Researcher: The target is a CARD domain-containing protein from Candidatus Levybacteria: MLKHFYSYIVETESIEIELANLDLSEKEKEHLLRLVDSNINHSVVDTILSELCEEDKKEFLKHIKNKNQEKSWKMLYSKIQNAEEKIKKAAEDVKKEILEDIRALKKAK

The starting binder is an antibody Fv: VH: QVQLQQSGAELVKPGASVKLSCKASGYLLLSNDIQWVKQRPGQGLEWIGEIDLEDGDTNYNQKFKGKATLTVDTSSSTAYMQLSSLTSEDSAVYYCANLSIPKDYWGQGTTLTVSS VL: DVVMTQTPLSLPVSLGDQASISCRSSQSVLKPFDQSMLHWYLQKPGQSPKLLIYKASNRKSGVPDRFSGSGSGTDFTLKISRVEAEDLGVYFCSQTDFNSLTFGGGTKLEIK

The predicted pose of the binder on its target:
């Protein structure tokens, strides 16, 4: 089971590669990658919640809490038009900002 | 770099139990699951189950419920698999792995021999 | 319960030949996972398995471009355009769903 229901369609390897090129300790890399993961998660979850009514929000958060990824996807497909595209966009917007920041740090040095 | 270091070979008698270990070192990004895989000599791979190194949540192949018990020591990043009521059918190489695609980390395997 | 069926079980080749290995699943992969949850591994003698292709068609970093994966739904293929000695071993397909992982029975690629 992957960490997040959306991990099946969202990759973070590109950020790992860019961070590996910085002069960072293994602890610093781990810390930054956990922050990246949190930012992507907030963006994706916020996007989903903005598409759901209050009853569906509660049910969706229950599926996330219970790590029920199958029910999470089943609900998303039934309740949200173009759910995959919206999730990918939310994640890619965060990844783009993070990659730009990493690349700016490399050039400034 | 991520490494999975497994415990050494075991020779045990039928009816006994054995506990195999898998120590994770390095960092495991975006997945903390350790999968366990059985491979009998000259045969294919069977997934036994998985355990989350951070919270100990488990997920088992139904075939191995009652045979395998997965536990974790979070402070040492070490996963354990206990096999109970051993028979000759349990003689195999056992791998621990992190198969959170595209991650592909495998331990070296532990050979278990069950012999009278 | 998903069953993964690989064919052939043994594939004798000459070096430089093309090779093709089939993997069929008893159940379709769940959406959105149709193309994303079928993977190919190579296990060389005395070694742990190594990932070659993930999510049907993506080559793992460092895997030569002579390896390619294709397929969708229940029918998947691994192709090797020009077999080299280092490609010999047993190939496994695998399928993941949310709660389980299943391996195919394996295909042994060996010299004629």
């Amino acid at each position: 089971m992957l960490k997040h229901f959306y991990s099946y369609i969202v990759e973070t390897e590109s950020i790992e590669i860019e961070l590996a090129n910085l002069d960072l300790s293994e602890k610093e890399k781990e810390h930054l990658l956990r922050l990246v993961d949190s930012n992507i998660n907030h963006s994706v979850v916020d996007t989903i919640l903005s598409e759901l009514c209050e009853e569906d929000k509660k049910e969706f958060l229950k599926h996330i809490k219970n790590k029920n990824q199958e029910k999470s996807w089943k609900m998303l497909y039934s309740k949200i038009q173009n759910a995959e595209e919206k999730i990918k966009k939310a994640a890619e917007d965060v990844k783009k900002e993070i990659l730009e920041d990493i690349r700016a740090l490399k050039k400034a040095k | 770099q991520v490494q999975l270091q497994q415990s050494g070979a075991e020779l045990v008698k039928p009816g006994a139990s054995v506990k195999l270990s898998c120590k994770a070192s390095g960092y495991l990004l975006l997945s903390n699951d350790i999968q366990w895989v059985k491979q009998r000599p000259g045969q294919g791979l069977e997934w036994i189950g998985e355990i989350d190194l951070e919270d100990g949540d488990t997920n088992y192949n139904q075939k191995f419920k009652g045979k395998a018990t997965l536990t974790v020591d979070t402070s040492s990043s070490t996963a354990y698999m206990q096999l109970s009521s051993l028979t000759s059918e349990d003689s195999a190489v056992y791998y621990c792995a992190n198969l959170s695609i595209p991650k592909d980390y495998w331990g070296q395997g532990t050979t278990l021999t069950v012999s009278s | 319960d998903v069953v993964m069926t690989q064919t052939p079980l043994s594939l004798p080749v000459s070096l430089g030949d093309q090779a093709s290995i089939s993997c069929r699943s008893s159940q379709s992969v769940l959406k959105p996972f149709d193309q994303s949850m079928l993977h190919w591994y190579l296990q060389k003698p005395g070694q742990s398995p190594k990932l070659l292709i993930y999510k049907a068609s993506n080559r793992k970093s460092g895997v030569p471009d002579r390896f390619s994966g294709s397929g969708s739904g229940t029918d998947f293929t691994l192709k090797i355009s020009r077999v080299e000695a280092e490609d010999l071993g047993v190939y496994f397909c695998s399928q993941t769903d949310f709660n389980s992982l299943t391996f195919g029975g394996g295909t042994k690629l060996e010299i004629k």

Where do they meet?

Modeller: H: and L: mark the heavy and light chains, target residues have no prefix, and numbering is sequential along each chain. The heavy chain reaches the target's N-terminus, E16, K67 and the helix around L33. The light chain lies against the aromatics Y8, W73 and Y77. All structures and binding effects here are computed, not measured.

Researcher: Does a variant with H:Y27L, H:L29I and L:K31R bind less or more avidly than the start?

Modeller: Less avidly, by prediction, so the start remains the working design. In CDR-H1, tyrosine rested against E26, whereas leucine only grazes E30, and H:I29 trades L33 for E30 and R34. In CDR-L1, the arginine gives up Y77, and L:F33 loses Y8 as L:Q35 gains it. Poorer aromatic packing may be the cost.

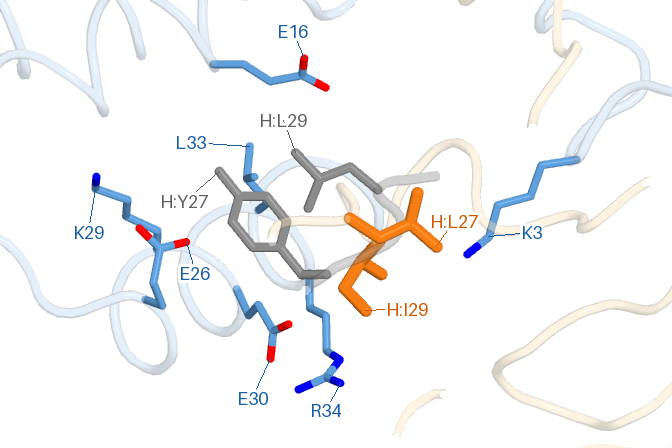
H:L29I and H:Y27L near E26, E30, L33 and R34, with old side chains gray, new ones orange and target residues blue. Throughout, dashed lines are the polar contacts of just the one model drawn; the discussion ignores those that don't recur across predictions.

Researcher: Suppose H:L30F, L:P32K and L:F33M are present. Is this a poorer binder?

Modeller: No, a better one in the prediction, and it becomes the working design. The pose shifts. H:F30 keeps T12, leaves D37 and forms a backbone hydrogen bond with K3. Where proline lay against W73 and Y77, L:K32 lines Y8, I9 and W73 and hydrogen-bonds to Y77, which suits a long hydrocarbon stem with a polar tip. L:M33 moves from Y8 and W73 to I9 and E84. No replacement can take sole credit.

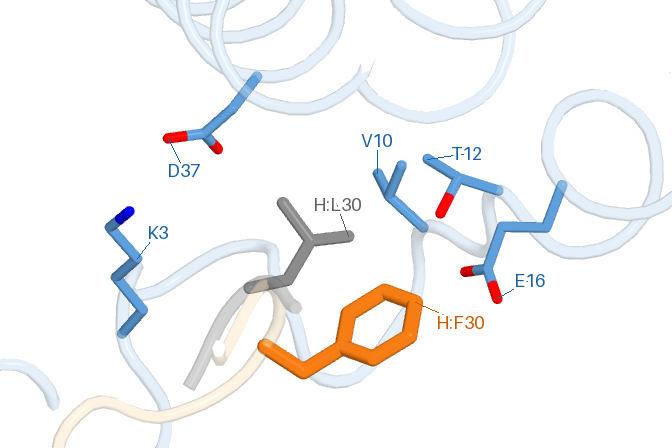
H:L30F with K3, T12, E16 and D37.

Researcher: Does the H:Y27F and H:D57L variant bind more tightly than the working design?

Modeller: No, predicted binding is weaker. Phenylalanine keeps the tyrosine's contacts with E30, L33 and R34, but in CDR-H2, leucine merely touches K67 where aspartate formed a salt bridge. The missing charge is a plausible cause, though H:S31 also loses a hydrogen bond to M1.

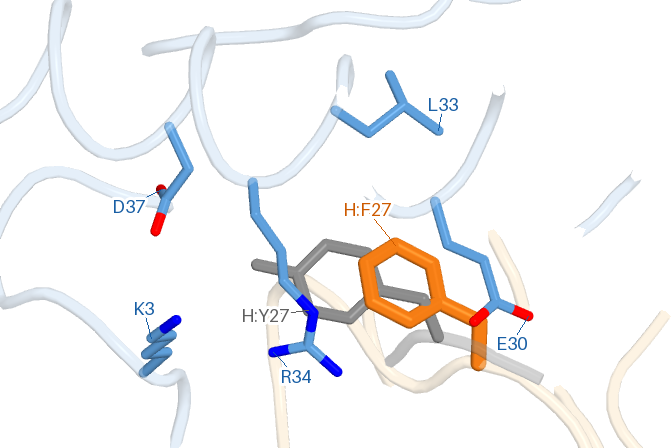
H:Y27F with E30, L33 and R34.

Researcher: Would H:F30M, H:N32Q and H:D33W leave it binding any differently?

Modeller: Yes, far more weakly, as modelled. Methionine loses the K3 backbone bond and T12, glutamine drops a faint K3 contact, and tryptophan leans on K3 in place of aspartate's hydrogen bond to M1. The pose shifts, perhaps because CDR-H1 cannot accommodate the added bulk near the N-terminus.

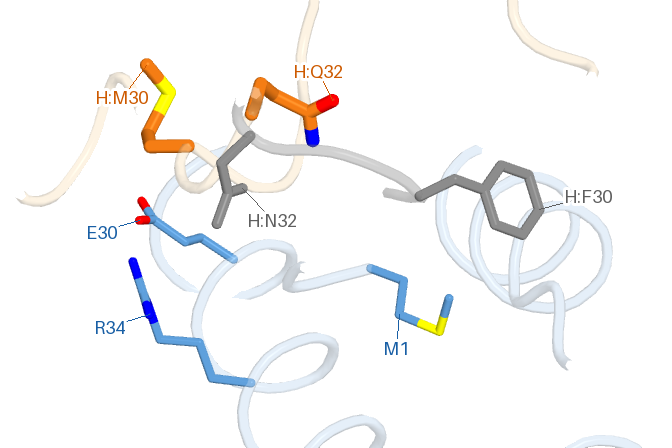
H:F30M and H:N32Q with M1, E30 and R34, the old binder overlaid on the new pose.

Researcher: Are H:S31L and H:D52S likely to make the binder stickier?

Modeller: No, likely much less sticky. H:S31 hydrogen-bonded to the M1 backbone and H:D52 paired with K67. Neither replacement holds a steady contact, and the binder moves, losing further bonds to M1 and K3. These polar links probably help set its position.

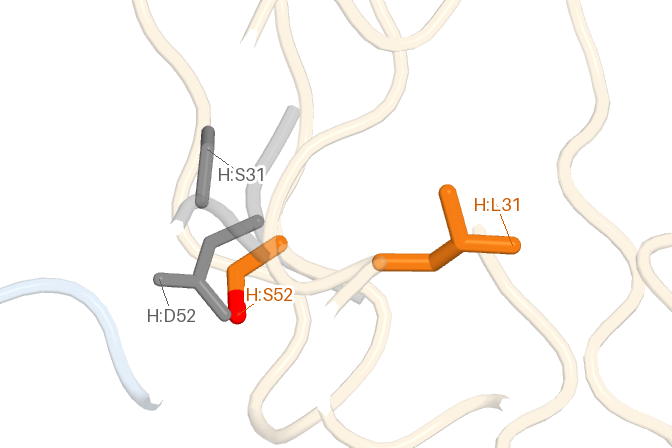
H:S31L and H:D52S, the old binder overlaid on the new pose.

Researcher: Briefly, what is the expected effect of H:F30L with H:K103E?

Modeller: They are expected to diminish binding greatly. No reliable arrangement emerges, so the new contacts are unknown. H:F30 held K3 and T12, while H:K103 in CDR-H3 paired with E16. A glutamate there would plausibly repel that acid.

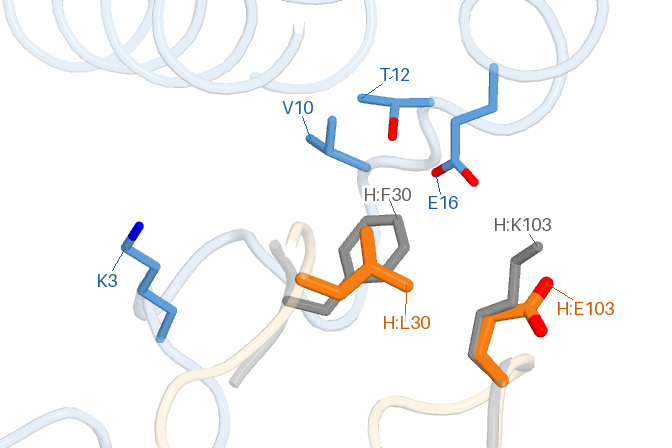
H:F30L and H:K103E placed on the earlier pose, with K3, T12 and E16.

Researcher: With H:Y27Q, H:S31M and L:K32N, is binding less or more avid?

Modeller: Far less avid, by prediction, and the complex is too uncertain to read. The replacements remove the ring against E30, L33 and R34, the serine bonded to M1, and the lysine reaching Y77. Any of these could matter.

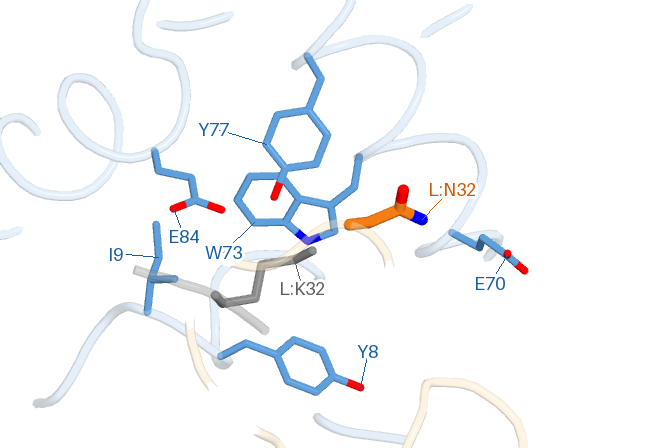
L:K32N placed on the earlier pose, with Y8, I9, W73 and Y77.

Researcher: Suppose it carries H:Y27A and L:K55E. Does it become a poorer binder?

Modeller: Yes, a far poorer one, as computed. Alanine loses all the tyrosine's helix packing, presumably for lack of reach. In CDR-L2, lysine hydrogen-bonded to the Y8 backbone, while glutamate, which cannot normally donate such a bond, makes no lasting contact.

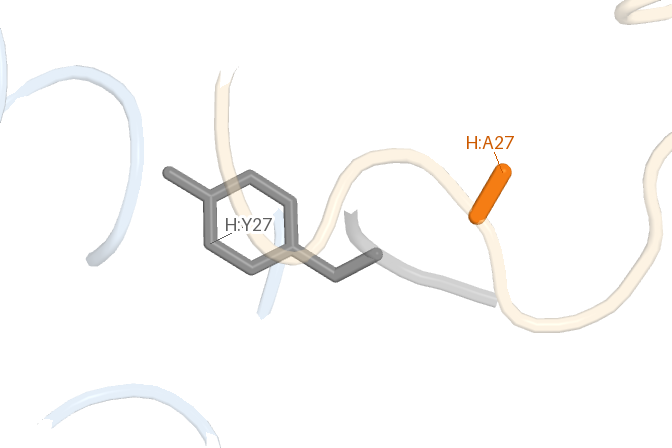
H:Y27A, the old binder overlaid on the new pose.

Researcher: Does the H:I101P and H:K103R variant bind more tightly?

Modeller: Yes, it is predicted to, and both replacements join the working design. Arginine keeps lysine's salt bridge with E16, and H:101 has no stable target contact before or after, so the contacts don't explain the gain. Proline might stiffen CDR-H3.

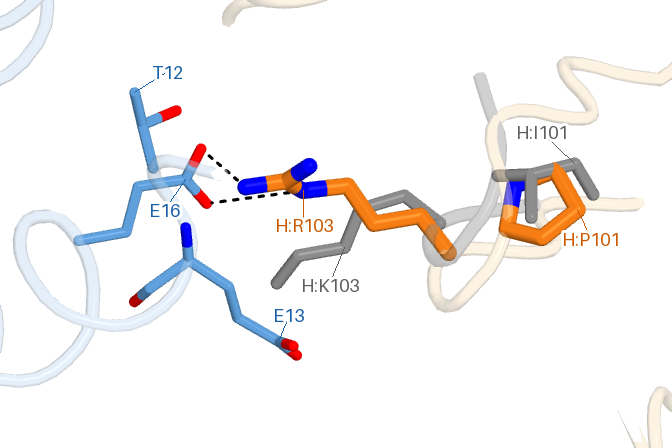
H:K103R and H:I101P with T12, E13 and E16.

Researcher: Would H:S31R and L:F98L make it bind any differently?

Modeller: Yes, much more weakly in the prediction, with no dependable placement. The small serine sat against M1 and L2, where arginine may not fit. In CDR-L3, phenylalanine spanned Y8, Q69, E70 and W73, a surface leucine may cover poorly.

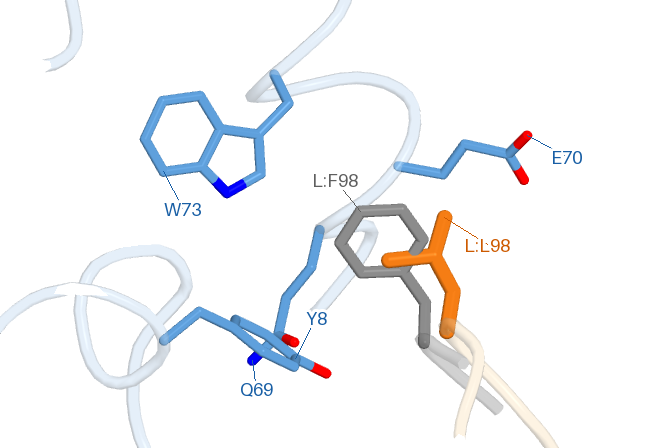
L:F98L placed on the earlier pose, with Y8, Q69, E70 and W73.

Researcher: Are H:L29N, H:D57Y and H:R103H likely to make it stickier?

Modeller: No, it is expected to be far less sticky. The old residues packed against L33 and formed salt bridges with K67 and E16. The new geometry is unresolved, but giving up a hydrophobic contact and two charges could account for the drop.

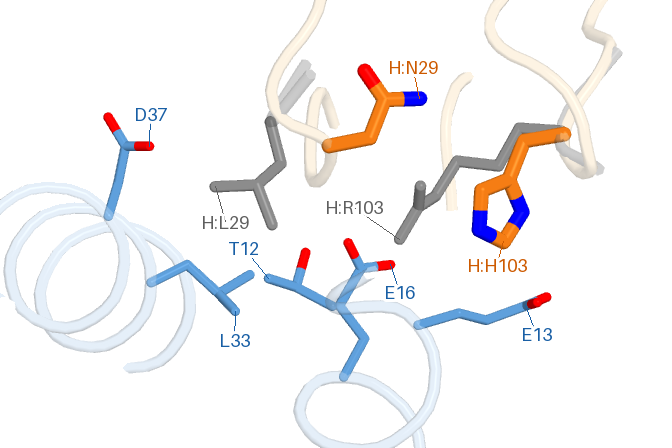
H:L29N and H:R103H placed on the earlier pose, with E13, E16 and L33.

Researcher: What effect is expected from H:F30L, H:N32P and H:S100D?

Modeller: They are expected to enhance binding, and all enter the working design. H:L30 exchanges the K3 backbone bond for packing across T12, E16, L33, V36 and D37. H:P32 and H:D100 firm up glancing contacts with K3 and L2, respectively. H:E54 gains a salt bridge to K3 as H:D52 loses its own to K67. Since leucine is acceptable here, H:K103E looks the likelier cause of the earlier loss, although the backgrounds differ.

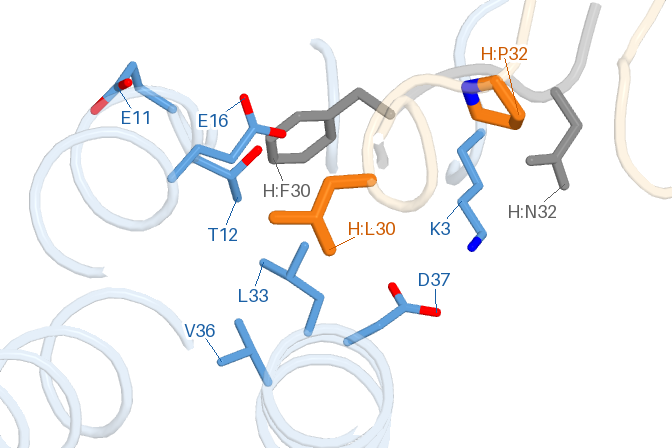
H:F30L and H:N32P with K3, T12, E16, L33, V36 and D37.

Researcher: Does a variant with H:Y27A, H:L30M and L:L30Y bind less or more avidly?

Modeller: Far less avidly, as modelled, and without a trustworthy pose. H:Y27 covered E26, K29 and L33, H:L30 filled the neighbouring patch, and L:L30 touched Y8. Changing their sizes and shapes may spoil the fit of both chains.

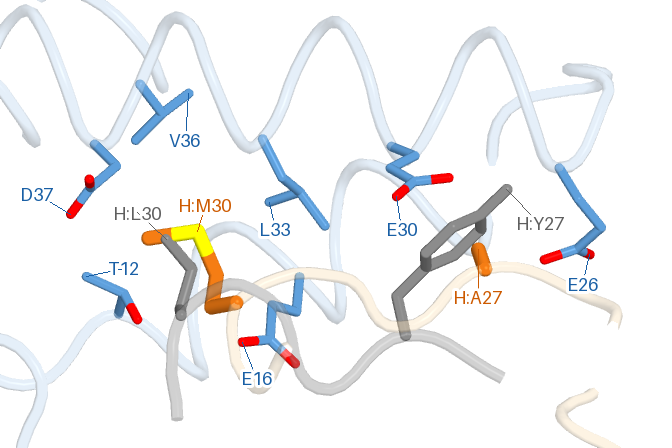
H:L30M and H:Y27A with T12, E26, L33 and V36.

Researcher: Suppose H:L30T and L:F98Y are present. Is the binder poorer?

Modeller: Yes, much poorer, by prediction. Threonine hydrogen-bonds to T12 and E16 but gives up leucine's broad packing, while tyrosine keeps phenylalanine's partners. That suggests hydrogen bonds cannot make up for hydrophobic bulk at H:30, though the tyrosine's hydroxyl may also cost something.

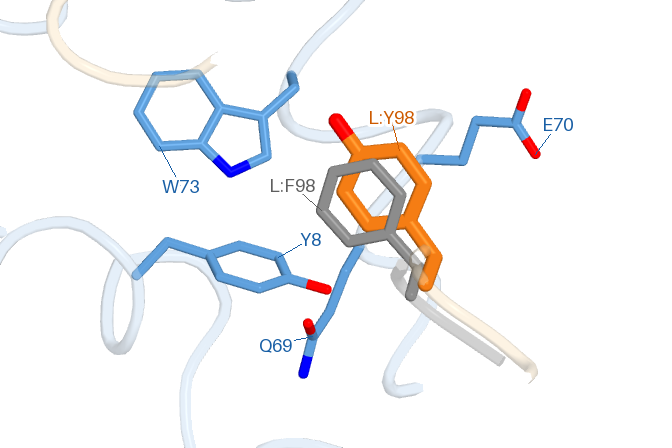
L:F98Y with Y8, Q69, E70 and W73.

Researcher: Does the H:E54D, H:D100S and L:F98M variant bind more tightly?

Modeller: No, computed binding is far weaker. The shorter acid still pairs with K3, but serine loses L2, and methionine keeps W73 while losing Y8, Q69 and E70. Reduced packing seems the likeliest explanation.

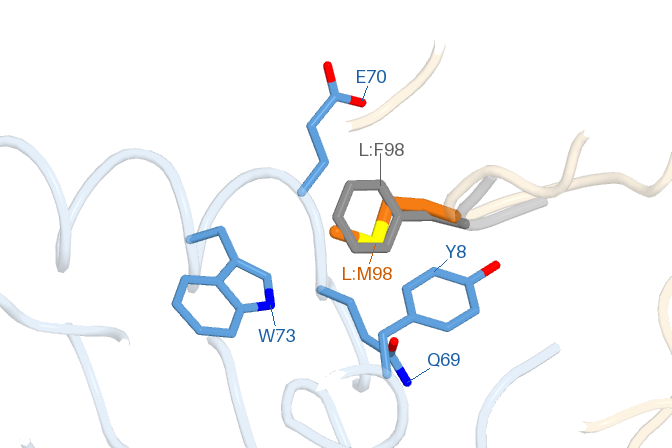
L:F98M with Y8, Q69, E70 and W73.

Researcher: Which design is best overall?

Modeller: The one carrying H:N32P, H:S100D, H:I101P, H:K103R, L:P32K and L:F33M, with H:30 back at leucine. It has a confidently modelled interface and is predicted to bind far better than the start: VH: QVQLQQSGAELVKPGASVKLSCKASGYLLLSPDIQWVKQRPGQGLEWIGEIDLEDGDTNYNQKFKGKATLTVDTSSSTAYMQLSSLTSEDSAVYYCANLDPPRDYWGQGTTLTVSS VL: DVVMTQTPLSLPVSLGDQASISCRSSQSVLKKMDQSMLHWYLQKPGQSPKLLIYKASNRKSGVPDRFSGSGSGTDFTLKISRVEAEDLGVYFCSQTDFNSLTFGGGTKLEIK

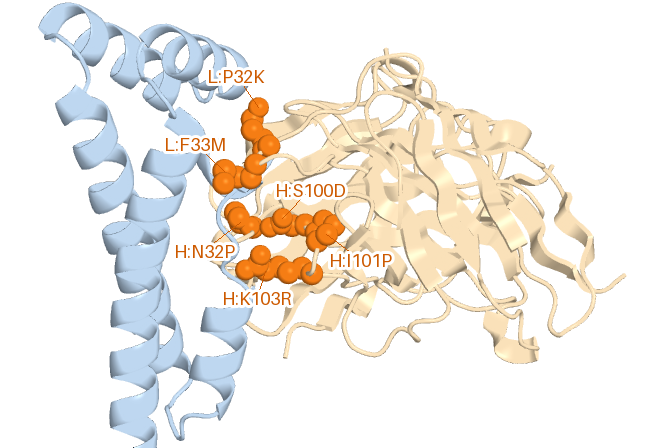
The final complex, with the target pale blue, the binder pale orange and side chains that differ from the start as orange spheres.

Researcher: What does this target want from a binder?

Modeller: Replacements always come in groups here, so individual preferences are inferences. Against the L33 helix, the predictions favor an aromatic H:Y27 and leucines at H:29 and H:30. Around Y8, I9 and W73, they favor phenylalanine at L:98 and long, flexible side chains at L:32 and L:33, reaching Y77 and E84.

They also favor matched charges: a base at H:103 for E16, acids at H:55 and H:57 for K67, and an acid at H:54 for K3. Compact residues at H:31 to H:33 appear to suit the N-terminus, with H:D100 against L2. Avoid crowding that stretch, removing or reversing the paired charges at H:57 and H:103, or shrinking the packing side chains at H:27 and L:98.